The binder covers a patch of short strands and connecting loops on KdgF, a pectin degradation protein from Vibrio. The surface mixes small residues and exposed backbone with hydrophobic and charged side chains. Every structure and outcome here comes from a model's prediction, and none from an experiment.

Target sequence: MHKFFSADEHPWEQVSQGIKRKVVGFTDDLMAAHLCYDKGASGVIHRHEIHDQIVYVVSGRFEAIVDGERRELKAGDAFMVKKLLDHGTKALEQDSVLLDIFSPSREDLLS

Starting binder: NEEQELAMFAPNIRKYLEEERAKGTSKEEAQARGRAFAELMWKDDAELRARHLETFERVLDRVFA

Computed backbone of the complex, before any changes:
């Protein structure tokens, strides 16, 4: 478990077409990850059964759908998703970055 | 451009649908959620929306065949 995160020392891992990820850090109760998108790439609409989530826009611009409502978000904006609610994102600019925060930690991202 | 966007969407929605099927989500539930996503995400461009919906439905039928 890392005490520090240095972005330039962690490689991106491809998640899906046009979307890559780095785990920033985690404990049993908390996890954060960066996601970087190609312009127009869509995050898959999905829900988490046991995790609450905050998504914070680090840079660029996204369209976000949360529980049936769409909003454009820019750097500094965020959305919150309780477990079991559908959400998804699409990047409006190349190399748009968001920070995903989960509680509890997502063990599937650690393997 | 729009062609690149659609080219990324098809494999990404296939991955989503395969994961939902593996979790036991019904075809009907997966269809409703994916259609609602596309209707809303591309609500401002009817042509692009229609192309995304066509792609989604095609992939849905293949995954849940």
């Amino acid at each position: 478990m890392h005490k520090f995160f240095s972005a330039d020392e962690h490689p991106w891992e491809q998640v899906s077409q046009g979307i890559k990820r780095k785990v920033v850090g985690f404990t049993d109760d908390l996890m954060a990850a960066h996601l970087c998108y190609d312009k127009g790439a869509s995050g898959v609409i999905h829900r988490h059964e046991i995790h609450d989530q905050i998504v914070y826009v680090v840079s660029g611009r996204f369209e976000a759908i949360v529980d049936g409502e769409r909003r454009e978000l820019k750097a500094g904006d965020a959305f919150m998703v309780k477990k079991l609610l559908d959400h998804g994102t699409k990047a409006l600019e190349q190399d748009s970055v968001l920070l995903d925060i989960f509680s509890p930690s997502r063990e599937d991202l650690l393997s | 451009n729009e062609e690149q966007e659609l080219a990324m969407f098809a494999p990404n929605i296939r991955k989503y649908l395969e994961e939902e099927r593996a979790k036991g989500t019904s075809k009907e539930e997966a269809q409703a959620r994916g259609r609602a996503f596309a209707e809303l995400m591309w609500k401002d461009d009817a042509e692009l929306r229609a192309r995304h919906l066509e792609t989604f439905e095609r992939v849905l039928d293949r995954v849940f065949a």

The binder has 65 residues and meets KdgF through its first two helices and the loop that follows. All mutations are in the binder. Each variant is built on and compared with the reference, the best design so far.

Would you be able to tell me whether Gln4Arg + Tyr16Trp + Lys43Arg damages the interface? Gln4 has no steady contact, Tyr16 rests on the target's Val44 and Ile45, and Lys43 lies against its like-charged Arg70.

Prediction: Yes, binding likely suffers badly. The model cannot place this variant with confidence, leaving no contacts to explain the loss.

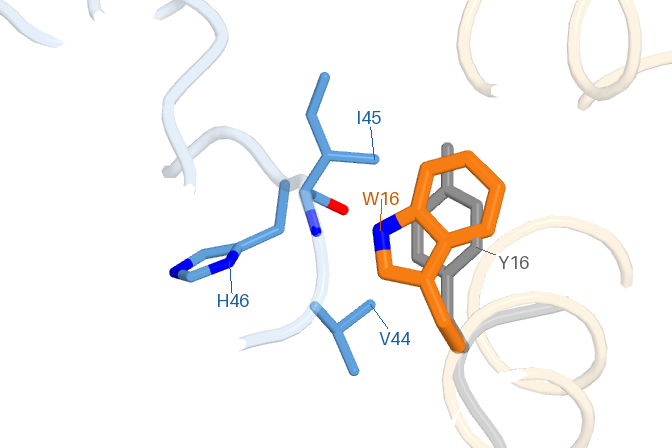
Tyr16Trp, laid onto the starting pose, near the target's Val44, Ile45 and His46, with the old side chain gray, the new one orange and target residues blue. Each close-up shows one of several predicted models, with close polar atoms joined by dashes; some don't hold up in repeat predictions, and the text doesn't count them.

Does Phe37Ile + Asp44Trp weaken binding? Phe37, in the second helix, sits on the target's Ile45, Ile65 and Gly88, while the loop residue Asp44 forms a salt bridge with its Arg70.

Prediction: Yes, sharply, and no reliable pose emerges. Isoleucine may cover the hydrophobic patch less well than a ring, and tryptophan cannot replace the charge pair.

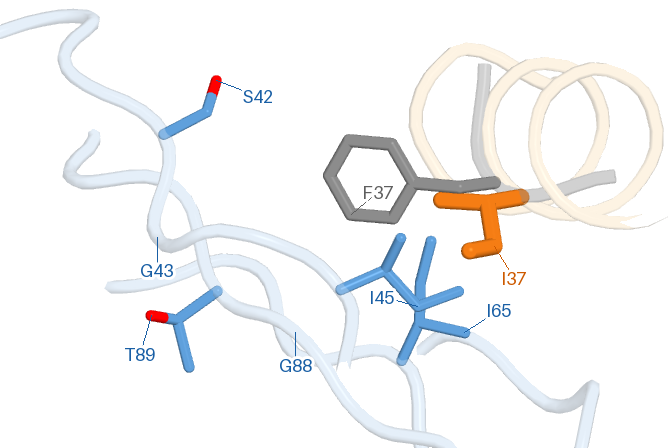
Phe37Ile, laid onto the starting pose, near the target's Ile45, Ile65 and Gly88.

Is Glu5Gln + Pro11Val + Asn12Glu + Asp44Asn likely to gain or lose affinity? Glu5 and Asp44 pair with the target's Lys90 and Arg70. Pro11 touches its Gln17, and Asn12 hydrogen-bonds to that residue's backbone.

Prediction: Likely to lose a great deal, with no trustworthy pose. Neutralizing both acids could be responsible, as could putting a carboxylate where an amide meets backbone.

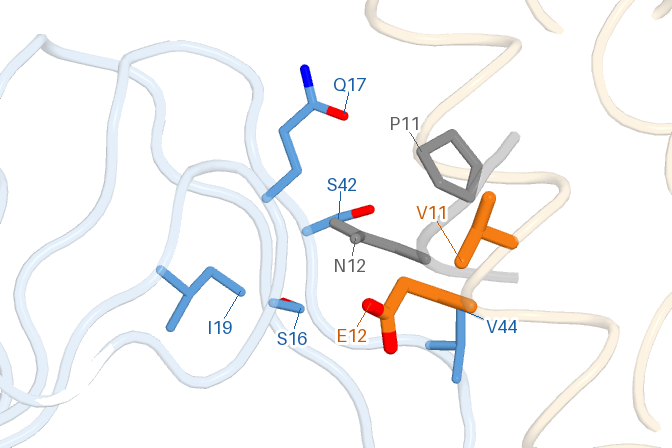
Asn12Glu and Pro11Val beside the target's Ser16, Gln17 and Ser42.

Compared with the reference, does Gln4Arg + Pro11Ala + Lys43Arg improve binding? Gln4 has no regular partner, Pro11 leans on the target's Gln17, and Lys43 on its Arg70.

Prediction: Yes, binding improves, and this becomes the reference. Arg4 forms a salt bridge with the target's Asp38, Ala11 and Arg43 keep the earlier contacts, and the binder's Asn12 adds a hydrogen bond to the target's Ser42 backbone. Both arginines were in the first variant, so context matters. Replacing proline may let the first helix settle better.

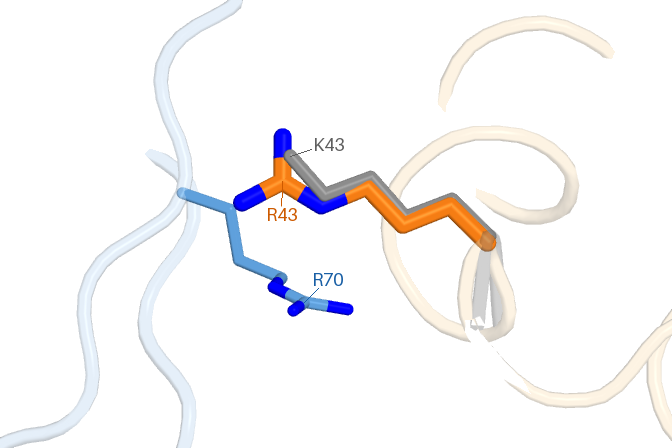
Lys43Arg next to the target's Arg70.

Does Met8Ile + Ile13Phe cost us anything in binding? Both sit in the first helix, Met8 against the target's Gln17 and Ala41, and Ile13 against its Val44.

Prediction: Yes, some binding is lost. Ile8 keeps the same partners, but Phe13 touches the target's Ile45 instead of Val44, which also loses contact with the binder's Phe37. The larger ring may disturb the packing between the helices and the target.

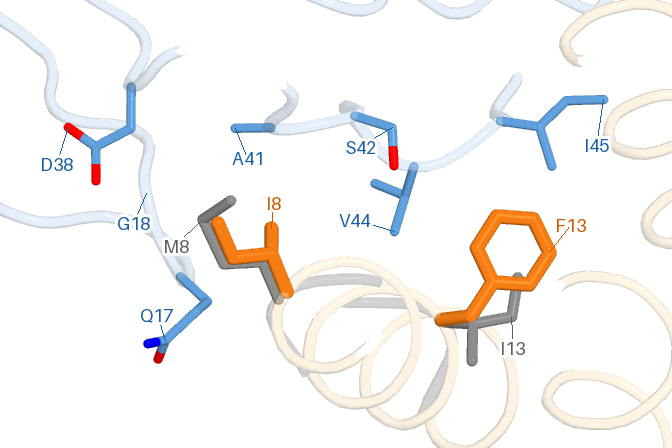
Met8Ile and Ile13Phe with the target's Gln17, Ala41, Val44 and Ile45.

Up, down or flat: binding after Arg4Gln + Leu40Glu + Arg43Gln? Arg4 pairs with the target's Asp38. Leu40 spans its Ile65, Gly68, Glu69 and Arg70, and Arg43 also touches Arg70.

Prediction: Down. The Asp38 salt bridge disappears, and Glu40 retains only Ile65 and Arg70, losing the backbone hydrogen bond to the latter. These losses probably outweigh any relief from placing neutral Gln43 against the target's arginine.

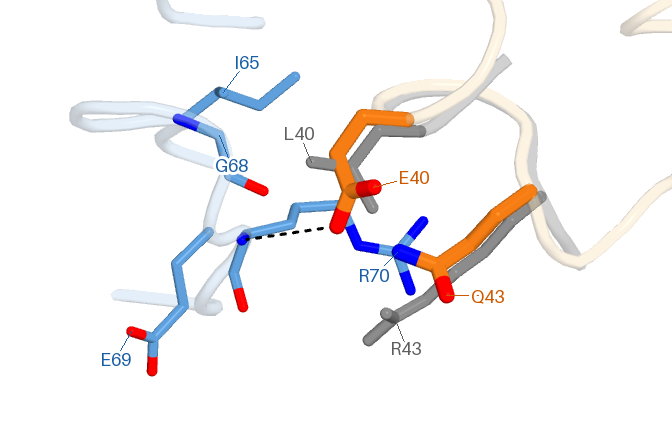
Leu40Glu and Arg43Gln by the target's Ile65, Gly68, Glu69 and Arg70.

Can you tell me whether Met8Ser + Arg33Lys damages the interface? Met8 covers the target's Gln17 and Ala41. Arg33, in the second helix, lies along its Arg47 and forms a salt bridge with its Asp86.

Prediction: Yes, binding likely suffers heavily. Ser8 hydrogen-bonds to the Gln17 backbone but no longer reaches Ala41, and the binder's Asn12 trades packing on Gln17 for a hydrogen bond to the target's Ser16. Lys33 keeps the salt bridge but stops resting on Arg47. The new polar contacts seem a poor exchange for the lost packing.

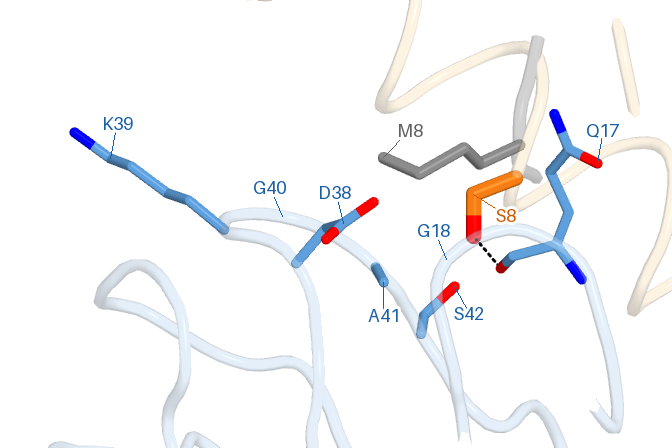
Met8Ser near the target's Gln17, Gly40 and Ala41.

Does Met8Ile + Ile13Asp + Phe37Tyr + Arg43Gln weaken binding? Met8 touches the target's Gln17 and Ala41, and Arg43 its Arg70. Ile13 and Phe37 share its Val44, with Phe37 extending over Ile45, Ile65 and Gly88.

Prediction: Yes, severely, and the model finds no convincing pose. A carboxylate and a hydroxyl may both be costly to bury against hydrophobic residues, though the four mutations cannot be separated.

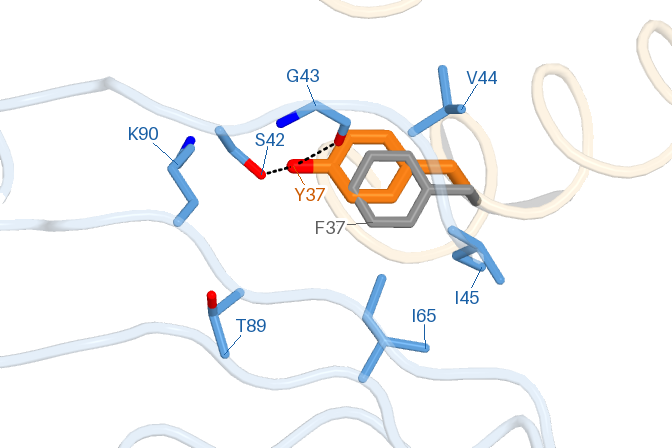
Phe37Tyr among the target's Val44, Ile45 and Ile65.

Is Lys15Gln + Tyr16Trp more likely to gain or lose affinity? Lys15 hydrogen-bonds to the backbone of the target's Val15, and Tyr16 lies over its Val44 and Ile45.

Prediction: Likely to gain, and both mutations join the reference. Gln15 preserves the hydrogen bond, while Trp16 rests on Ile45 and bonds to its backbone, presumably through the indole NH. That may explain the gain, but tryptophan is not enough alone: the first variant differs from this one only in having Pro11 and Lys15.

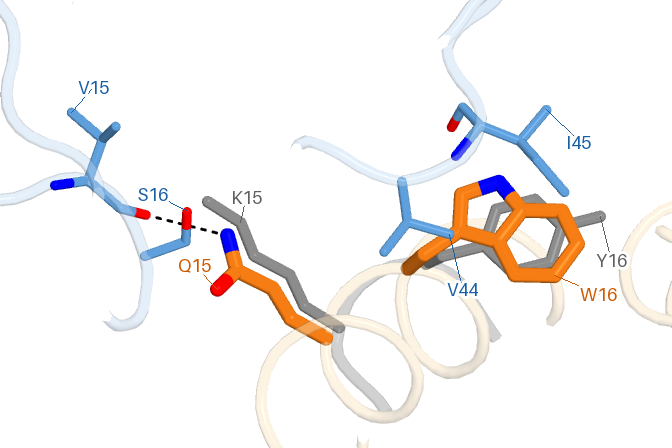
Tyr16Trp and Lys15Gln beside the target's Val15, Val44 and Ile45.

Against the reference, does Phe9Tyr + Glu29Gln + Gly34Asn + Leu40Phe improve binding? Phe9 grazes the target's Ser42 and Gly34 its Ile45. Glu29 pairs with its Arg47, and Leu40 fits against Ile65 and the stretch from Gly68 to Arg70.

Prediction: No, binding declines steeply, and the pose becomes uncertain. Added bulk may crowd the interface, and neutral Gln29 cannot form a salt bridge.

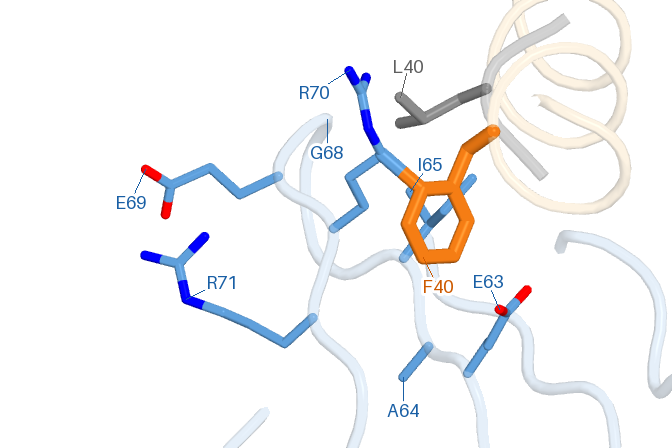
Leu40Phe near the target's Ile65, Gly68, Glu69 and Arg70.

Is there a binding cost to Glu5Gln + Asn12Tyr + Phe37Trp + Arg43Met? Glu5 pairs with the target's Lys90, and Asn12 bonds to its backbone at Gln17 and Ser42. Phe37 covers the patch around its Ile45, and Arg43 meets its Arg70.

Prediction: Yes, a large one, with no dependable pose. Tyrosine is unlikely to reproduce asparagine's compact hydrogen bonding, tryptophan may be too bulky, and a charge pair is removed as well.

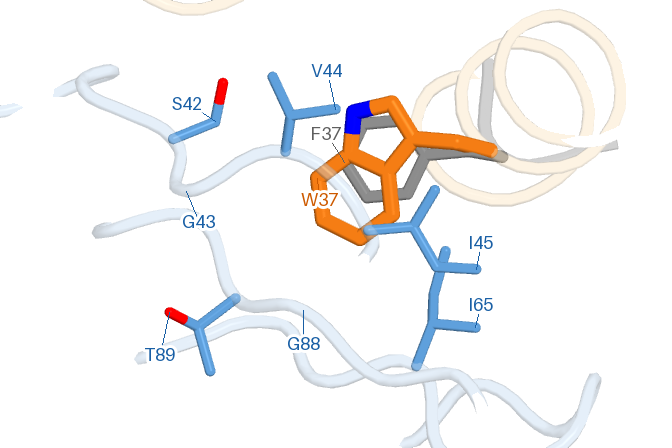
Phe37Trp by the target's Val44, Ile45, Ile65 and Gly88.

Up, down or flat: binding after Glu5Ile + Phe37Arg? Glu5 touches the target's Gly40 and pairs with its Lys90. Phe37 contacts its Val44, Ile45, Ile65 and Gly88.

Prediction: Far down, and the model cannot settle on a pose. Both substitutions look mismatched, putting a hydrocarbon beside a charge and a charge on a hydrophobic patch.

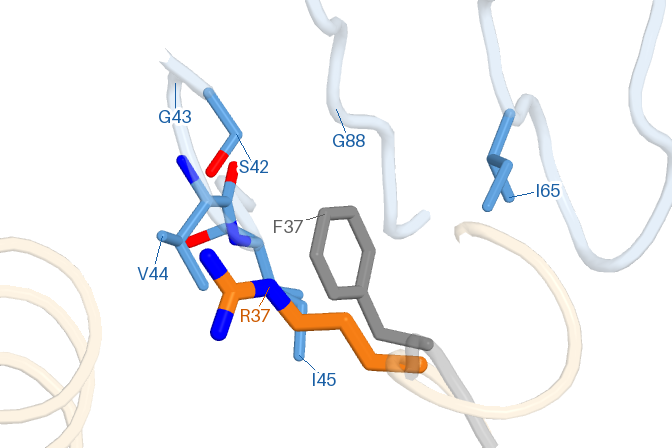
Phe37Arg, laid onto the reference pose, near the target's Val44, Ile45 and Ile65.

Could you tell me whether Ala36Ser + Leu40Ile + Phe56Val + Arg62Glu damages the interface? Only Leu40 has steady contacts, with the target's Ile65, Gly68, Glu69 and Arg70. Ala36 is in the second helix, and Phe56 and Arg62 are in the third.

Prediction: No, it likely benefits binding, and the variant becomes the reference. Ile40 gives up Glu69 but keeps the rest, including the backbone hydrogen bond to Arg70. The other mutated positions stay off the target. Elsewhere, the binder's Phe9, Trp16 and Phe37 gain contact with the target's Val44, His46 and Ser42, respectively. The helices may sit more snugly, though no single mutation can take the credit.

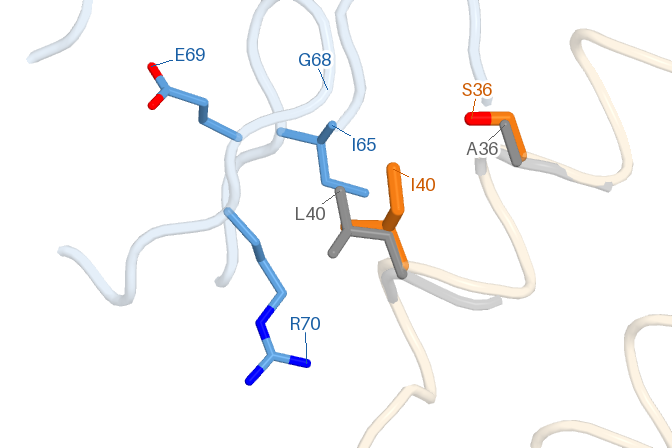
Leu40Ile and Ala36Ser with the target's Ile65, Gly68, Glu69 and Arg70.

Does Ala11Ile + Arg33Val weaken binding? Ala11 touches the target's Gln17, while Arg33 rests on its Arg47 and pairs with its Asp86.

Prediction: Yes, it does. Ile11 still meets Gln17, but Val33 touches only the target's Ile45, and the binder's Trp16 loses the target's His46. A short hydrophobic side chain probably cannot replace arginine's combination of reach and charge.

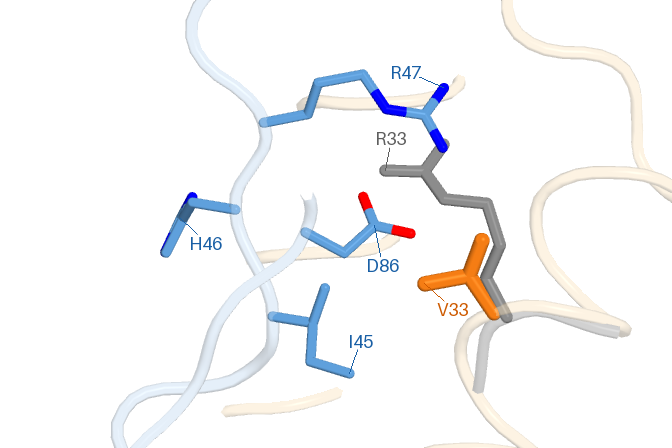
Arg33Val near the target's Ile45, His46, Arg47 and Asp86.

Should Arg4Tyr + Arg33Glu + Ile40Phe + Arg43Val gain or lose affinity? Arg4 and Arg33 pair with the target's Asp38 and Asp86. Ile40 lies on its Ile65, Gly68 and Arg70, and Arg43 on Arg70.

Prediction: Likely to lose substantially. Tyr4 offers Asp38 a hydrogen bond in place of a salt bridge, and Glu33 switches partners to the target's Arg47. Phe40 keeps its backbone bond but packs only against Ile65, while Val43 hardly reaches Arg70. Removing like-charge pairs apparently does not make up for the thinner packing and lost salt bridges.

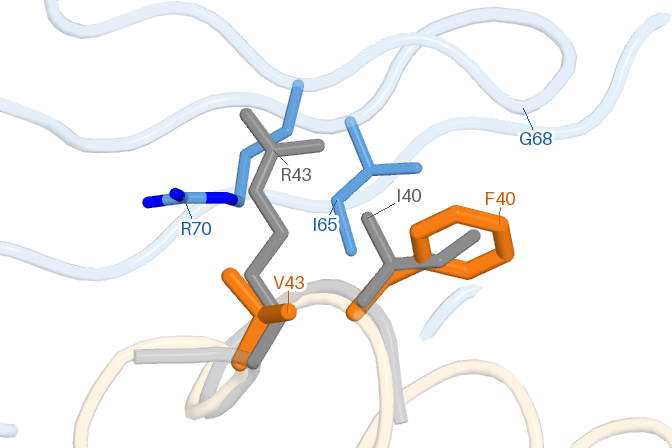
Ile40Phe and Arg43Val beside the target's Ile65, Gly68 and Arg70.

Compared with the reference, does Arg4Phe + Ile13Thr + Arg33Lys + Phe37Ile improve binding? Arg4 and Arg33 pair with the target's Asp38 and Asp86, Ile13 touches its Val44, and Phe37 spans its Ser42, Val44, Ile45, Ile65 and Gly88.

Prediction: No, binding declines greatly. Phe4 and Thr13 make no steady contact, Ile37 reaches only Ile45 and Ile65, and the binder's Trp42 loses the target's Lys90. Lys33 keeps its salt bridge and small contacts appear elsewhere, but these probably cannot offset the shrunken hydrophobic center.

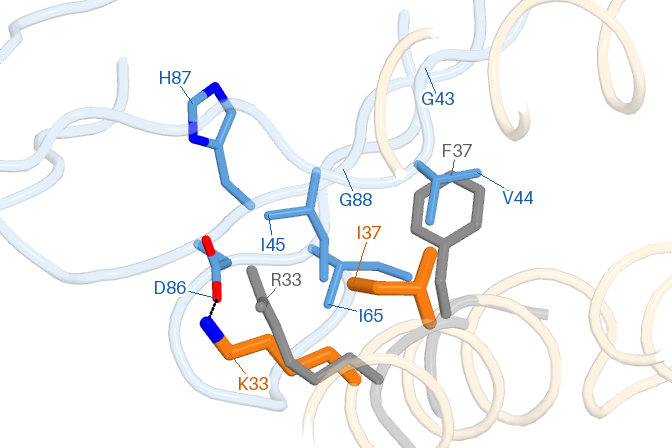
Phe37Ile and Arg33Lys with the target's Val44, Ile45, Ile65 and Asp86.

The best design overall combines Gln4Arg + Pro11Ala + Lys15Gln + Tyr16Trp + Ala36Ser + Leu40Ile + Lys43Arg + Phe56Val + Arg62Glu. It is predicted to bind far better than the start, with a confidently modelled interface.

Final binder: NEERELAMFAANIRQWLEEERAKGTSKEEAQARGRSFAEIMWRDDAELRARHLETVERVLDEVFA

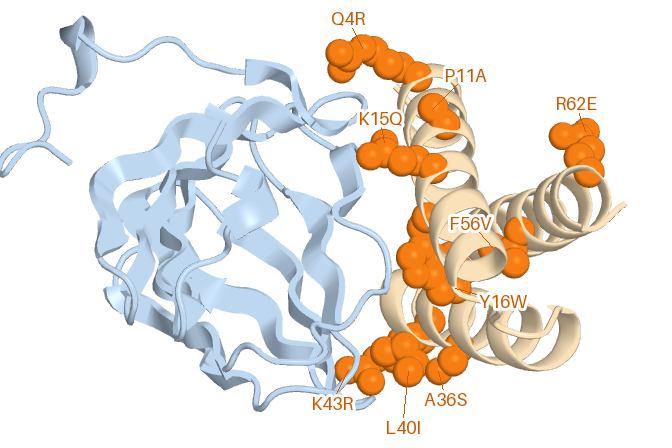
The final complex, with the target pale blue, the binder pale orange and side chains that differ from the start shown as orange spheres.

Because mutations always come in groups, the advice for any one position is an inference. The predictions favor a hydrophobic center over the target's Val44, Ile45 and Ile65, built from the binder's Phe9, Ile13, Phe37, Met41 and a medium-sized aliphatic residue at 40. Nearby, they favor the binder's Met8 for packing, a small alanine at 11, and Asn12, Gln15 and Trp16 for hydrogen bonds to exposed target backbone.

Around the edge, they favor complementary charges: the binder's Arg4, Glu5, Glu29, Arg33 and Asp44 facing the target's Asp38, Lys90, Arg47, Asp86 and Arg70, respectively. Arginines at binder positions 33 and 43 appear acceptable beside the target's own, perhaps because their long side chains also pack. The changes to avoid, by these predictions, are replacing the binder's Phe37, putting a ring or a charge at 40, making 13 polar or bulky, and giving up the surrounding salt bridges.